Mutating a nanobody against a DUF4783 protein

The target is a DUF4783 domain-containing protein from a Saprospiraceae bacterium: MMSNAFYTLKLTFVSLFLLFVTSSNAQTESGFFNALKNNDASGLQMYLQDQVDLCIIDNQQILLKKVALDKISDFLSTNKITNIEVMHKGASKDKSSQYKVAKITTSNGPFRFFVYSTSQEMGPKSVKEIRIDKF

The starting binder is a nanobody: QVQLQESGGGLVQAGGSLRLSCAASGRGIIIIEMGWYRQAPGKERELVATIFGYDSLHYADSVRGRFTIARDNAKNTVYLQMNSLNPEDTAVYYCNADVYYKDDDEVEDYWGQGTQVTVSS

Here is the predicted structure of the unmutated complex.
Amino acid sequence: MMSNAFYTLKLTFVSLFLLFVTSSNAQTESGFFNALKNNDASGLQMYLQDQVDLCIIDNQQILLKKVALDKISDFLSTNKITNIEVMHKGASKDKSSQYKVAKITTSNGPFRFFVYSTSQEMGPKSVKEIRIDKF
Amino acid sequence: QVQLQESGGGLVQAGGSLRLSCAASGRGIIIIEMGWYRQAPGKERELVATIFGYDSLHYADSVRGRFTIARDNAKNTVYLQMNSLNPEDTAVYYCNADVYYKDDDEVEDYWGQGTQVTVSS
């Protein structure tokens, strides 16, 4: 005499666990990250300050916005982004500044993308520092 | 491990100036925020000044207008320029940093060992 109750209970637990595991952080993307996700380096221009501290794979330079855009464009031309996942974020106490750390998945593997901005919502002319490291 | 090394403390007469520095060192880190706290004998440690990123500054009311905090991006170093010092500023000054630690994907804070500032009347 075999009970079907054992199979029914196992199926219920698995379903509940899968729903919890598949919950993802669907985050509203800023215009900055939307341009980045679309590999649109020119679309980043409005967000950059006149000078940007740019570090790409240990090459750190303080650059005029146009030069920084050119270097970011070069990076994206060889590392096409297919996904961005924000892993960590924070803000200053007066909420005048913020940072985000994202994992960017590219055609050449994952990179860590750090951005510091002098506005809470990464508005126009607010991005002051960008770092791209291998993940 | 992150290490914070303070320097620049010492003895100064009232009305004088000192410049503190704090250099952060460590592998796989991004410095999010740095700052200075102070503790006088028998008192609680109190915030003096912080810098978030490059230029998001915060000062305690007791030092506003007299102290200036700044960060040297190339050296992961923060400075505290202390002007118009008075005996109330006598304390051990501690560097503090909030650090993003790449291996753990977490922010942790670290403290220096402190540097003594003594202002004589």

The site lies mostly on target strands, where the rings of His88, Tyr99, Phe114 and Tyr116 mix with charged Arg112, Lys128, Glu129 and Asp133, and extends to a loop around Ser92 to Ser97. The nanobody meets it with its binding loops, CDR1, CDR2 and CDR3. Numbering runs sequentially along each chain and follows no antibody scheme.

All structures and changes in binding here come from computation, not experiment. Each design is compared with its parent, the best design so far.

Is a design with asparagine in place of Tyr54 predicted to be the better binder? This CDR2 tyrosine hydrogen-bonds to target Asp53 and rests against Lys128. No, it is predicted to be far worse. No reliable pose emerges, though the small, polar asparagine may be unable to cover the surface that the ring does.

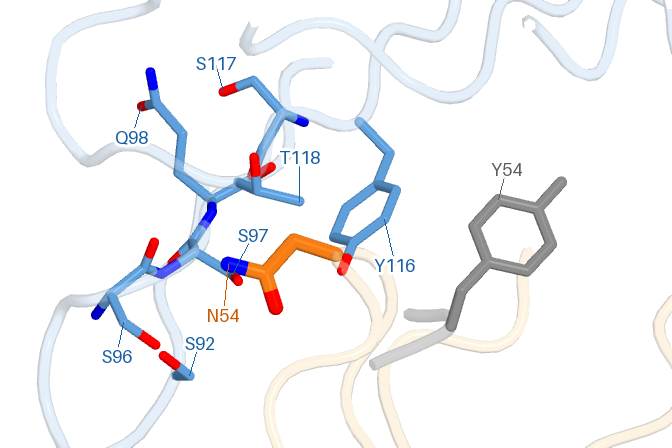
Asparagine (orange) in place of Tyr54 (gray) is laid onto the parent's pose, with target residues including Ser97, Tyr116 and Thr118 in blue. Only one of the repeated predictions is pictured each time, with dashes for its possible hydrogen bonds; the text goes by what most predictions agree on, which may be fewer bonds.

Binder Phe52 nestles among target Ala91, Ser92, Ser97, Gln98, Tyr99 and Tyr116, while Lys102 in CDR3 forms a salt bridge with target Asp133. With alanine in place of Phe52 and glutamate in place of Lys102, does the nanobody become less sticky? Yes, much less, by prediction, and its placement is uncertain. Alanine probably leaves a cavity and glutamate may repel Asp133, but their effects cannot be separated.

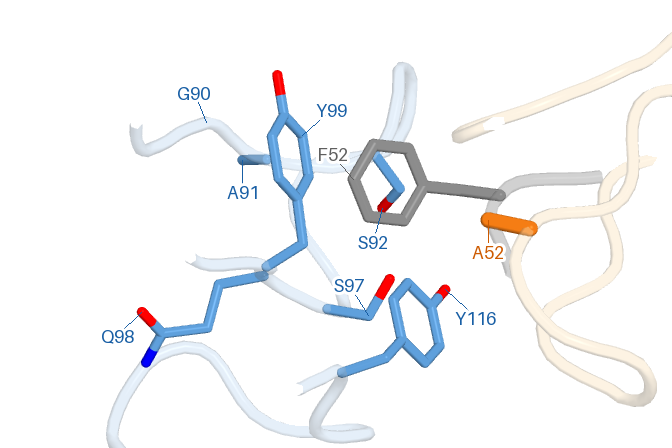
Alanine in place of Phe52 appears with target Ala91, Ser92, Tyr99 and Tyr116.

Should I worry about arginine in place of Tyr100? This CDR3 ring lies against target His88, Val101 and Arg112, and hydrogen-bonds to the last. Yes, binding is predicted to worsen. The model settles on no dependable pose; plausibly the ring's packing is missed and the new positive charge sits poorly beside Arg112.

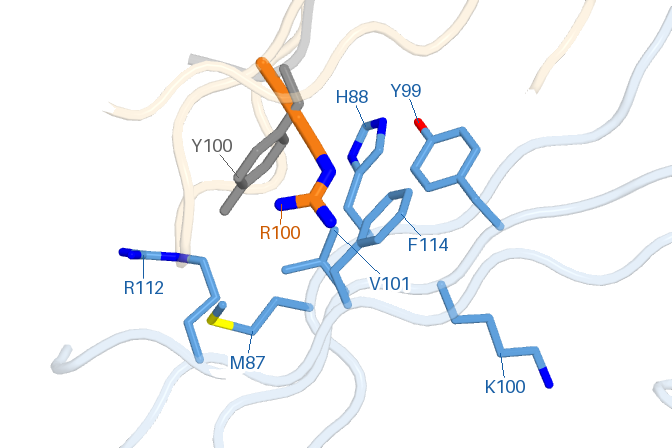
Arginine in place of Tyr100 is overlaid on the parent's pose near target His88, Val101 and Arg112.

Can aspartate in place of Gly53, together with arginine in place of Tyr100, be regarded as beneficial? The CDR2 glycine only grazes target Tyr116, while the tyrosine covers target His88, Val101 and Arg112. No, the pair is predicted to be severely detrimental. No trustworthy pose is found. The drop exceeds that for arginine alone, suggesting that aspartate adds harm, perhaps by crowding or straining the loop.

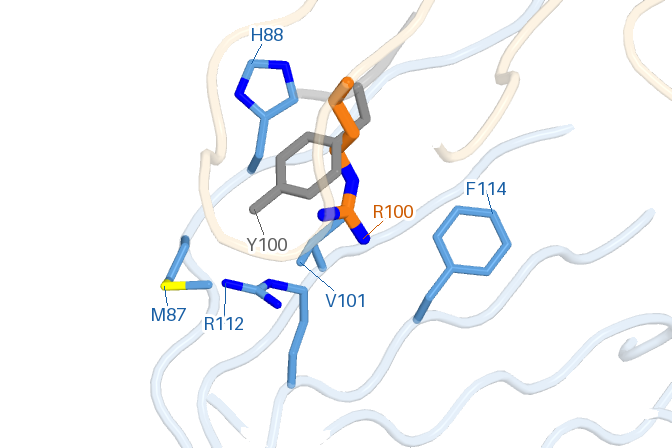
Arginine in place of Tyr100 is set onto the parent's pose beside target His88, Arg112 and Phe114.

Binder Ser56 hydrogen-bonds to target Ser96, binder Tyr100 to target Arg112, and binder Asp105 leans on target Met87. Do glutamate in place of Ser56, arginine in place of Tyr100 and glycine in place of Asp105 make a better binder? No, a far worse one is predicted, with no convincing pose. The additions at 56 and 105 appear to deepen arginine's cost, though either could be responsible.

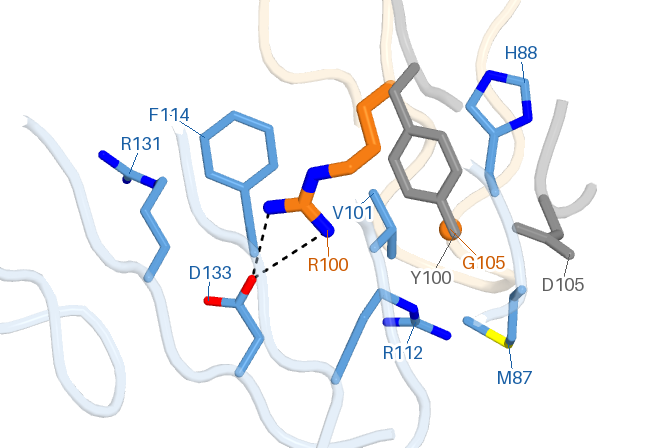
Arginine in place of Tyr100 and glycine in place of Asp105 appear with target Met87, His88 and Arg112.

With isoleucine in place of Val99, a CDR3 residue without lasting target contact, does the nanobody lose some grip? No, it is predicted to hold more tightly, and this design becomes the parent. Isoleucine makes no lasting contact either, so its contacts do not explain the gain. Its extra bulk might help support the loop.

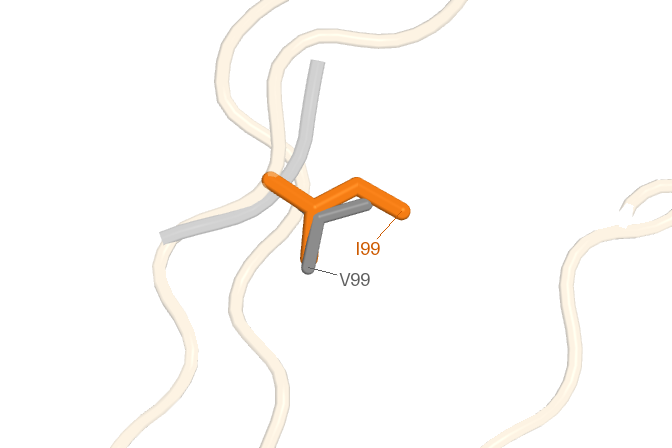
Isoleucine in place of Val99 is shown with no target residue near enough to draw.

Is there reason to fear arginine in place of Glu33, isoleucine in place of Thr50 and alanine in place of Tyr100? The first two positions, in CDR1 and CDR2, just brush target Lys93, and the tyrosine sits on target His88, Val101 and Arg112. Yes, predicted binding falls sharply. The pose is unresolved. Losing the ring and bringing positive charge toward Lys93 are both possible causes.

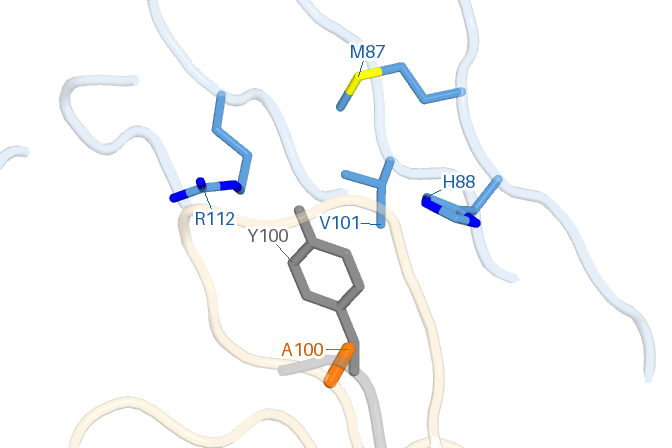
Alanine in place of Tyr100 is laid onto the parent's pose near target His88, Val101 and Arg112.

In the current parent, binder Tyr54 touches target Tyr116, Lys128 and Glu129, hydrogen-bonding to Tyr116 and Glu129, and binder Lys102 pairs with target Asp133. Do leucine in place of Tyr54 and methionine in place of Lys102 help engagement? No, they are computed to be detrimental. Much of the packing survives, but those hydrogen bonds and the salt bridge disappear, which may account for the loss.

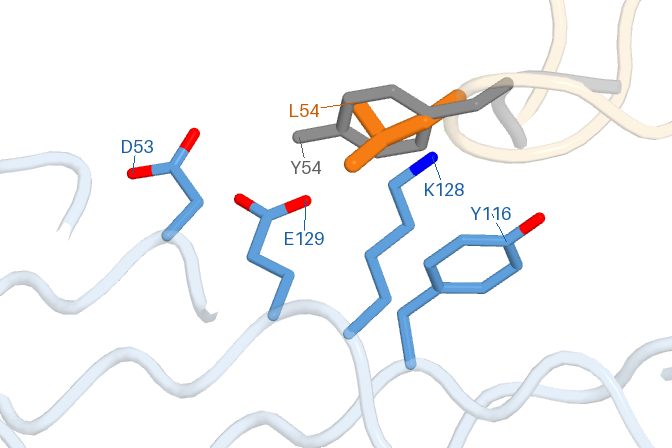
Leucine in place of Tyr54 appears with target Asp53, Tyr116, Lys128 and Glu129.

Is a design with asparagine in place of His58 and methionine in place of Lys102 expected to bind better? The CDR2 histidine rests on target Lys93, and the lysine bridges to target Asp133. No, it is predicted to be worse. Asparagine merely skims target Asp94, and methionine touches Asp133 without a complementary charge, so both mutations may contribute.

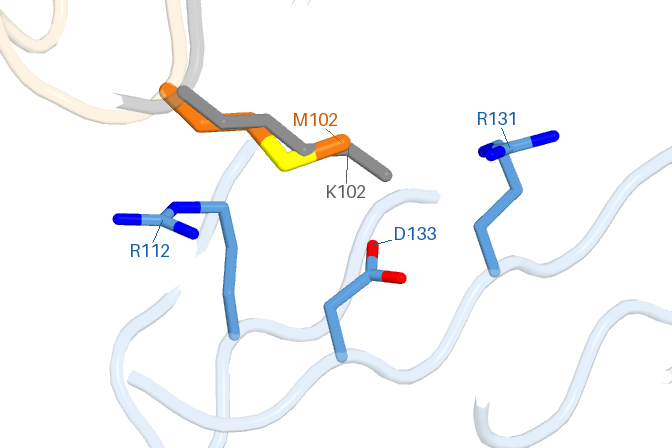
Methionine in place of Lys102 appears with target Arg112, Arg131 and Asp133.

Besides its salt bridge to target Asp133, binder Lys102 makes a backbone hydrogen bond with target Arg112. Does methionine in place of Lys102, on its own, make the nanobody less sticky? Yes, less sticky in the prediction. Methionine keeps only packing against Arg112. Elsewhere binder Glu33 gains contacts with target Ser92 and Lys93, while CDR2 loses hydrogen bonds to target Tyr116 and Ser96. In this parent, lysine's charge seems useful.

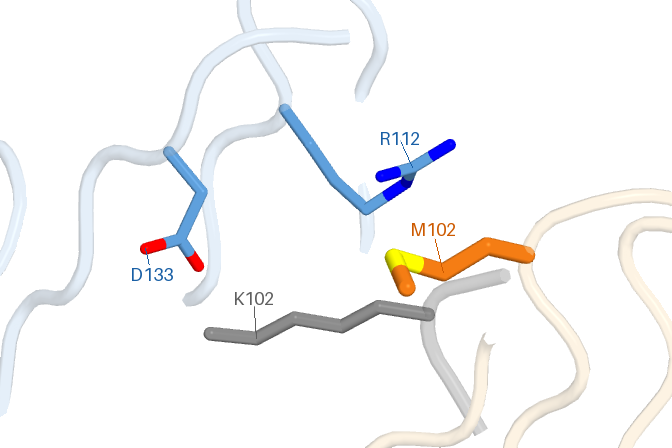
Methionine in place of Lys102 is drawn beside target Arg112 and Asp133.

Binder Tyr54 hydrogen-bonds to target Glu129, binder Asp55 pairs with target Lys128, and binder Asp105 hydrogen-bonds to target His88. Might phenylalanine in place of Tyr54, glycine in place of Asp55 and arginine in place of Asp105 wreck binding? Yes, it is predicted to become far weaker. No credible pose remains. Removing several polar partners at once is a likely cause, with no single culprit identifiable.

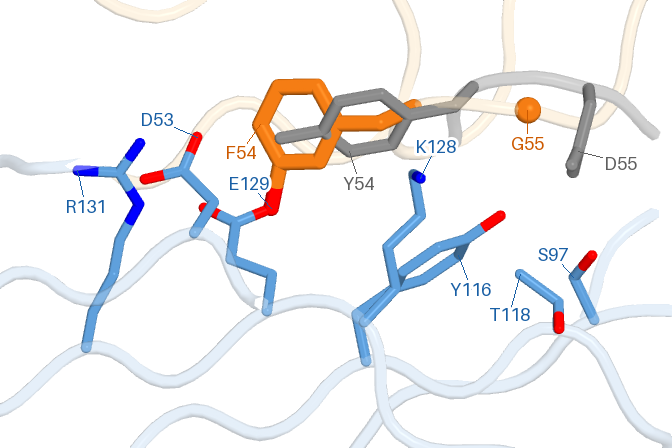
Phenylalanine in place of Tyr54 and glycine in place of Asp55 appear with target Tyr116, Lys128 and Glu129.

Can leucine in place of Tyr54, arginine in place of Tyr101 and methionine in place of Lys102 count as beneficial? Tyr54 contacts target Tyr116, Lys128 and Glu129, binder Lys102 contacts target Arg112 and Asp133, and Tyr101 in CDR3 has no persistent target partner. Yes, they are predicted to help, and all three pass into the new parent. Leucine and methionine still lie against those same neighbors. Since these two mutations without arginine do worse than the same parent, Arg101 makes the difference. It has no persistent target contact, so its effect may come through loop shape or overall charge.

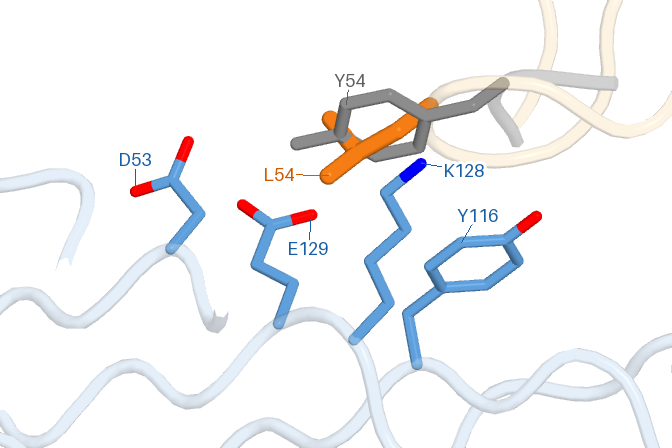
Leucine in place of Tyr54 is drawn among target Asp53, Tyr116, Lys128 and Glu129.

Ile30 in CDR1 lies on target Phe114 and Arg131, binder Leu54 on target Tyr116, Lys128 and Glu129, and binder Met102 on target Arg112 and Asp133. Is binding better with arginine in place of Ile30 and phenylalanine in place of both Leu54 and Met102? No, it is predicted to be comparable, and the parent stays. In a shifted pose, Arg30 bridges to target Asp133 but nears the like charge of Arg131. Binder Phe54 moves to target Asp53, Gln60 and Ile62, and binder Phe102 retains only Arg112. Gains and losses may cancel.

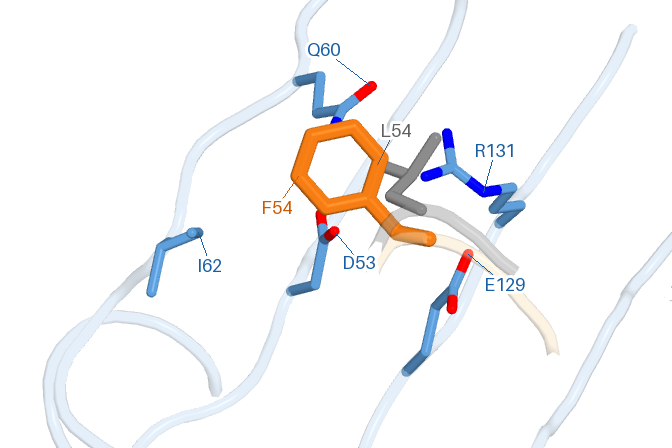
Phenylalanine in place of Leu54 appears near target Asp53, Gln60 and Ile62, with the parent laid onto the new pose.

Does the grip loosen with leucine in place of Phe52 and isoleucine in place of Leu54? The ring sits between the target's serine-rich loop and Tyr116, and binder Leu54 covers target Tyr116, Lys128 and Glu129. Yes, the predicted grip is far weaker. Binder Leu52 reaches only Tyr116, and the isoleucine scarcely meets target Asp53 and Gln60. Hydrophobic character apparently is not enough without a matching shape.

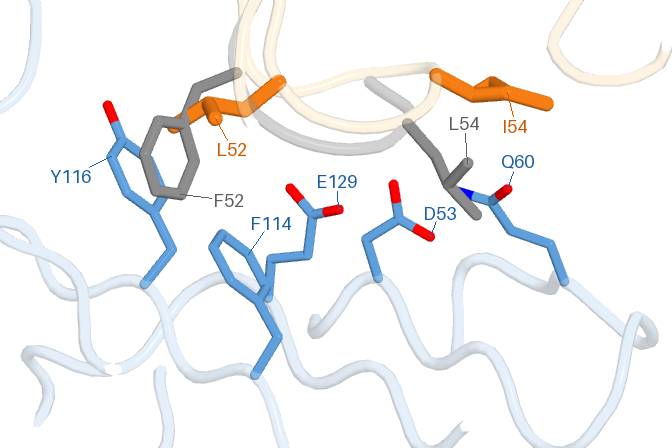
Leucine in place of Phe52 and isoleucine in place of Leu54 appear near target Asp53, Gln60 and Tyr116, with the parent laid onto the new pose.

Should I be concerned about aspartate in place of Ser56 and proline in place of Asp109? The CDR2 serine now hydrogen-bonds to target Ser97 and Tyr116, while Asp109 in CDR3 makes no stable target contact. No, binding is expected to improve, and both mutations are kept. Asp56 hydrogen-bonds to target Ser92, Ser96 and Ser97 despite the nearby negative charge of target Asp94. Framework Asn73 gains a hydrogen bond to target Glu129, though some contacts elsewhere lapse. The serines may suit a carboxylate, and proline may stiffen CDR3, but neither mutation is tested alone.

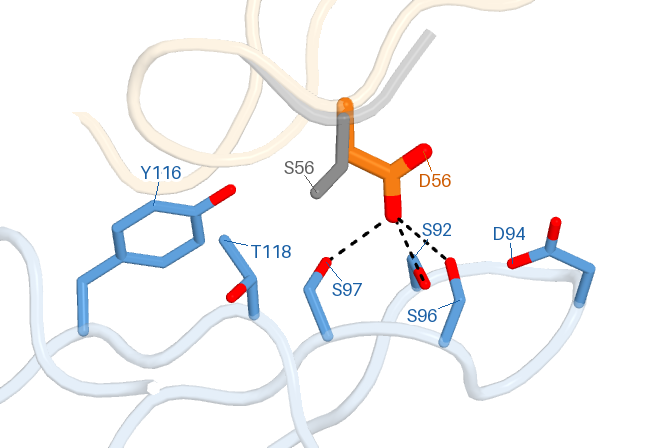
Aspartate in place of Ser56 appears with target Ser92, Asp94, Ser96 and Ser97.

The best design overall carries Leu54, Asp56, Ile99, Arg101, Met102 and Pro109, and is predicted to bind far better than the start, with a confidently modelled interface: QVQLQESGGGLVQAGGSLRLSCAASGRGIIIIEMGWYRQAPGKERELVATIFGLDDLHYADSVRGRFTIARDNAKNTVYLQMNSLNPEDTAVYYCNADIYRMDDDEVEPYWGQGTQVTVSS

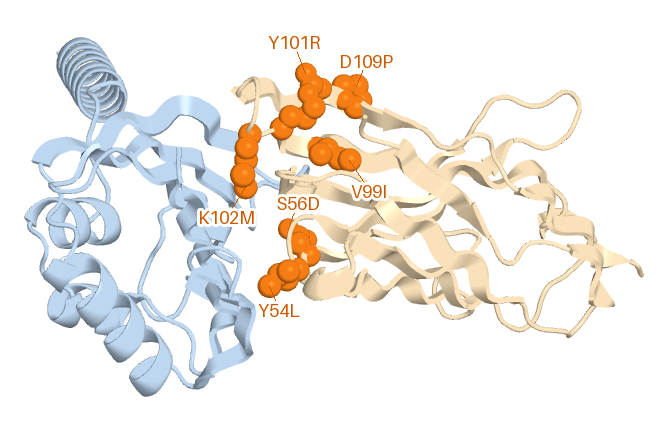
The final complex shows the target in pale blue and the binder in pale orange, with mutated side chains as orange spheres.

What does this target want from a binder? The predictions favor aromatic rings at binder positions 52 and 100, the first beside target Tyr116 and the second on target His88, Val101 and Arg112. The best design also keeps hydrophobic Ile30 on target Phe114 and uses aspartates at 55 for target Lys128, at 56 for the serine loop and at 105 beside target Met87 and His88.

Binder position 54 appears to need a sizeable packing side chain, such as tyrosine or leucine. At 102, lysine beats methionine in isolation, although methionine is accommodated alongside Leu54 and Arg101. Residues without steady contacts matter too, with Ile99 and Arg101 both favored. The predictions argue against asparagine at 54, arginine at 100, and combinations that remove either aromatic anchor or strip away the aspartates at 55 and 105.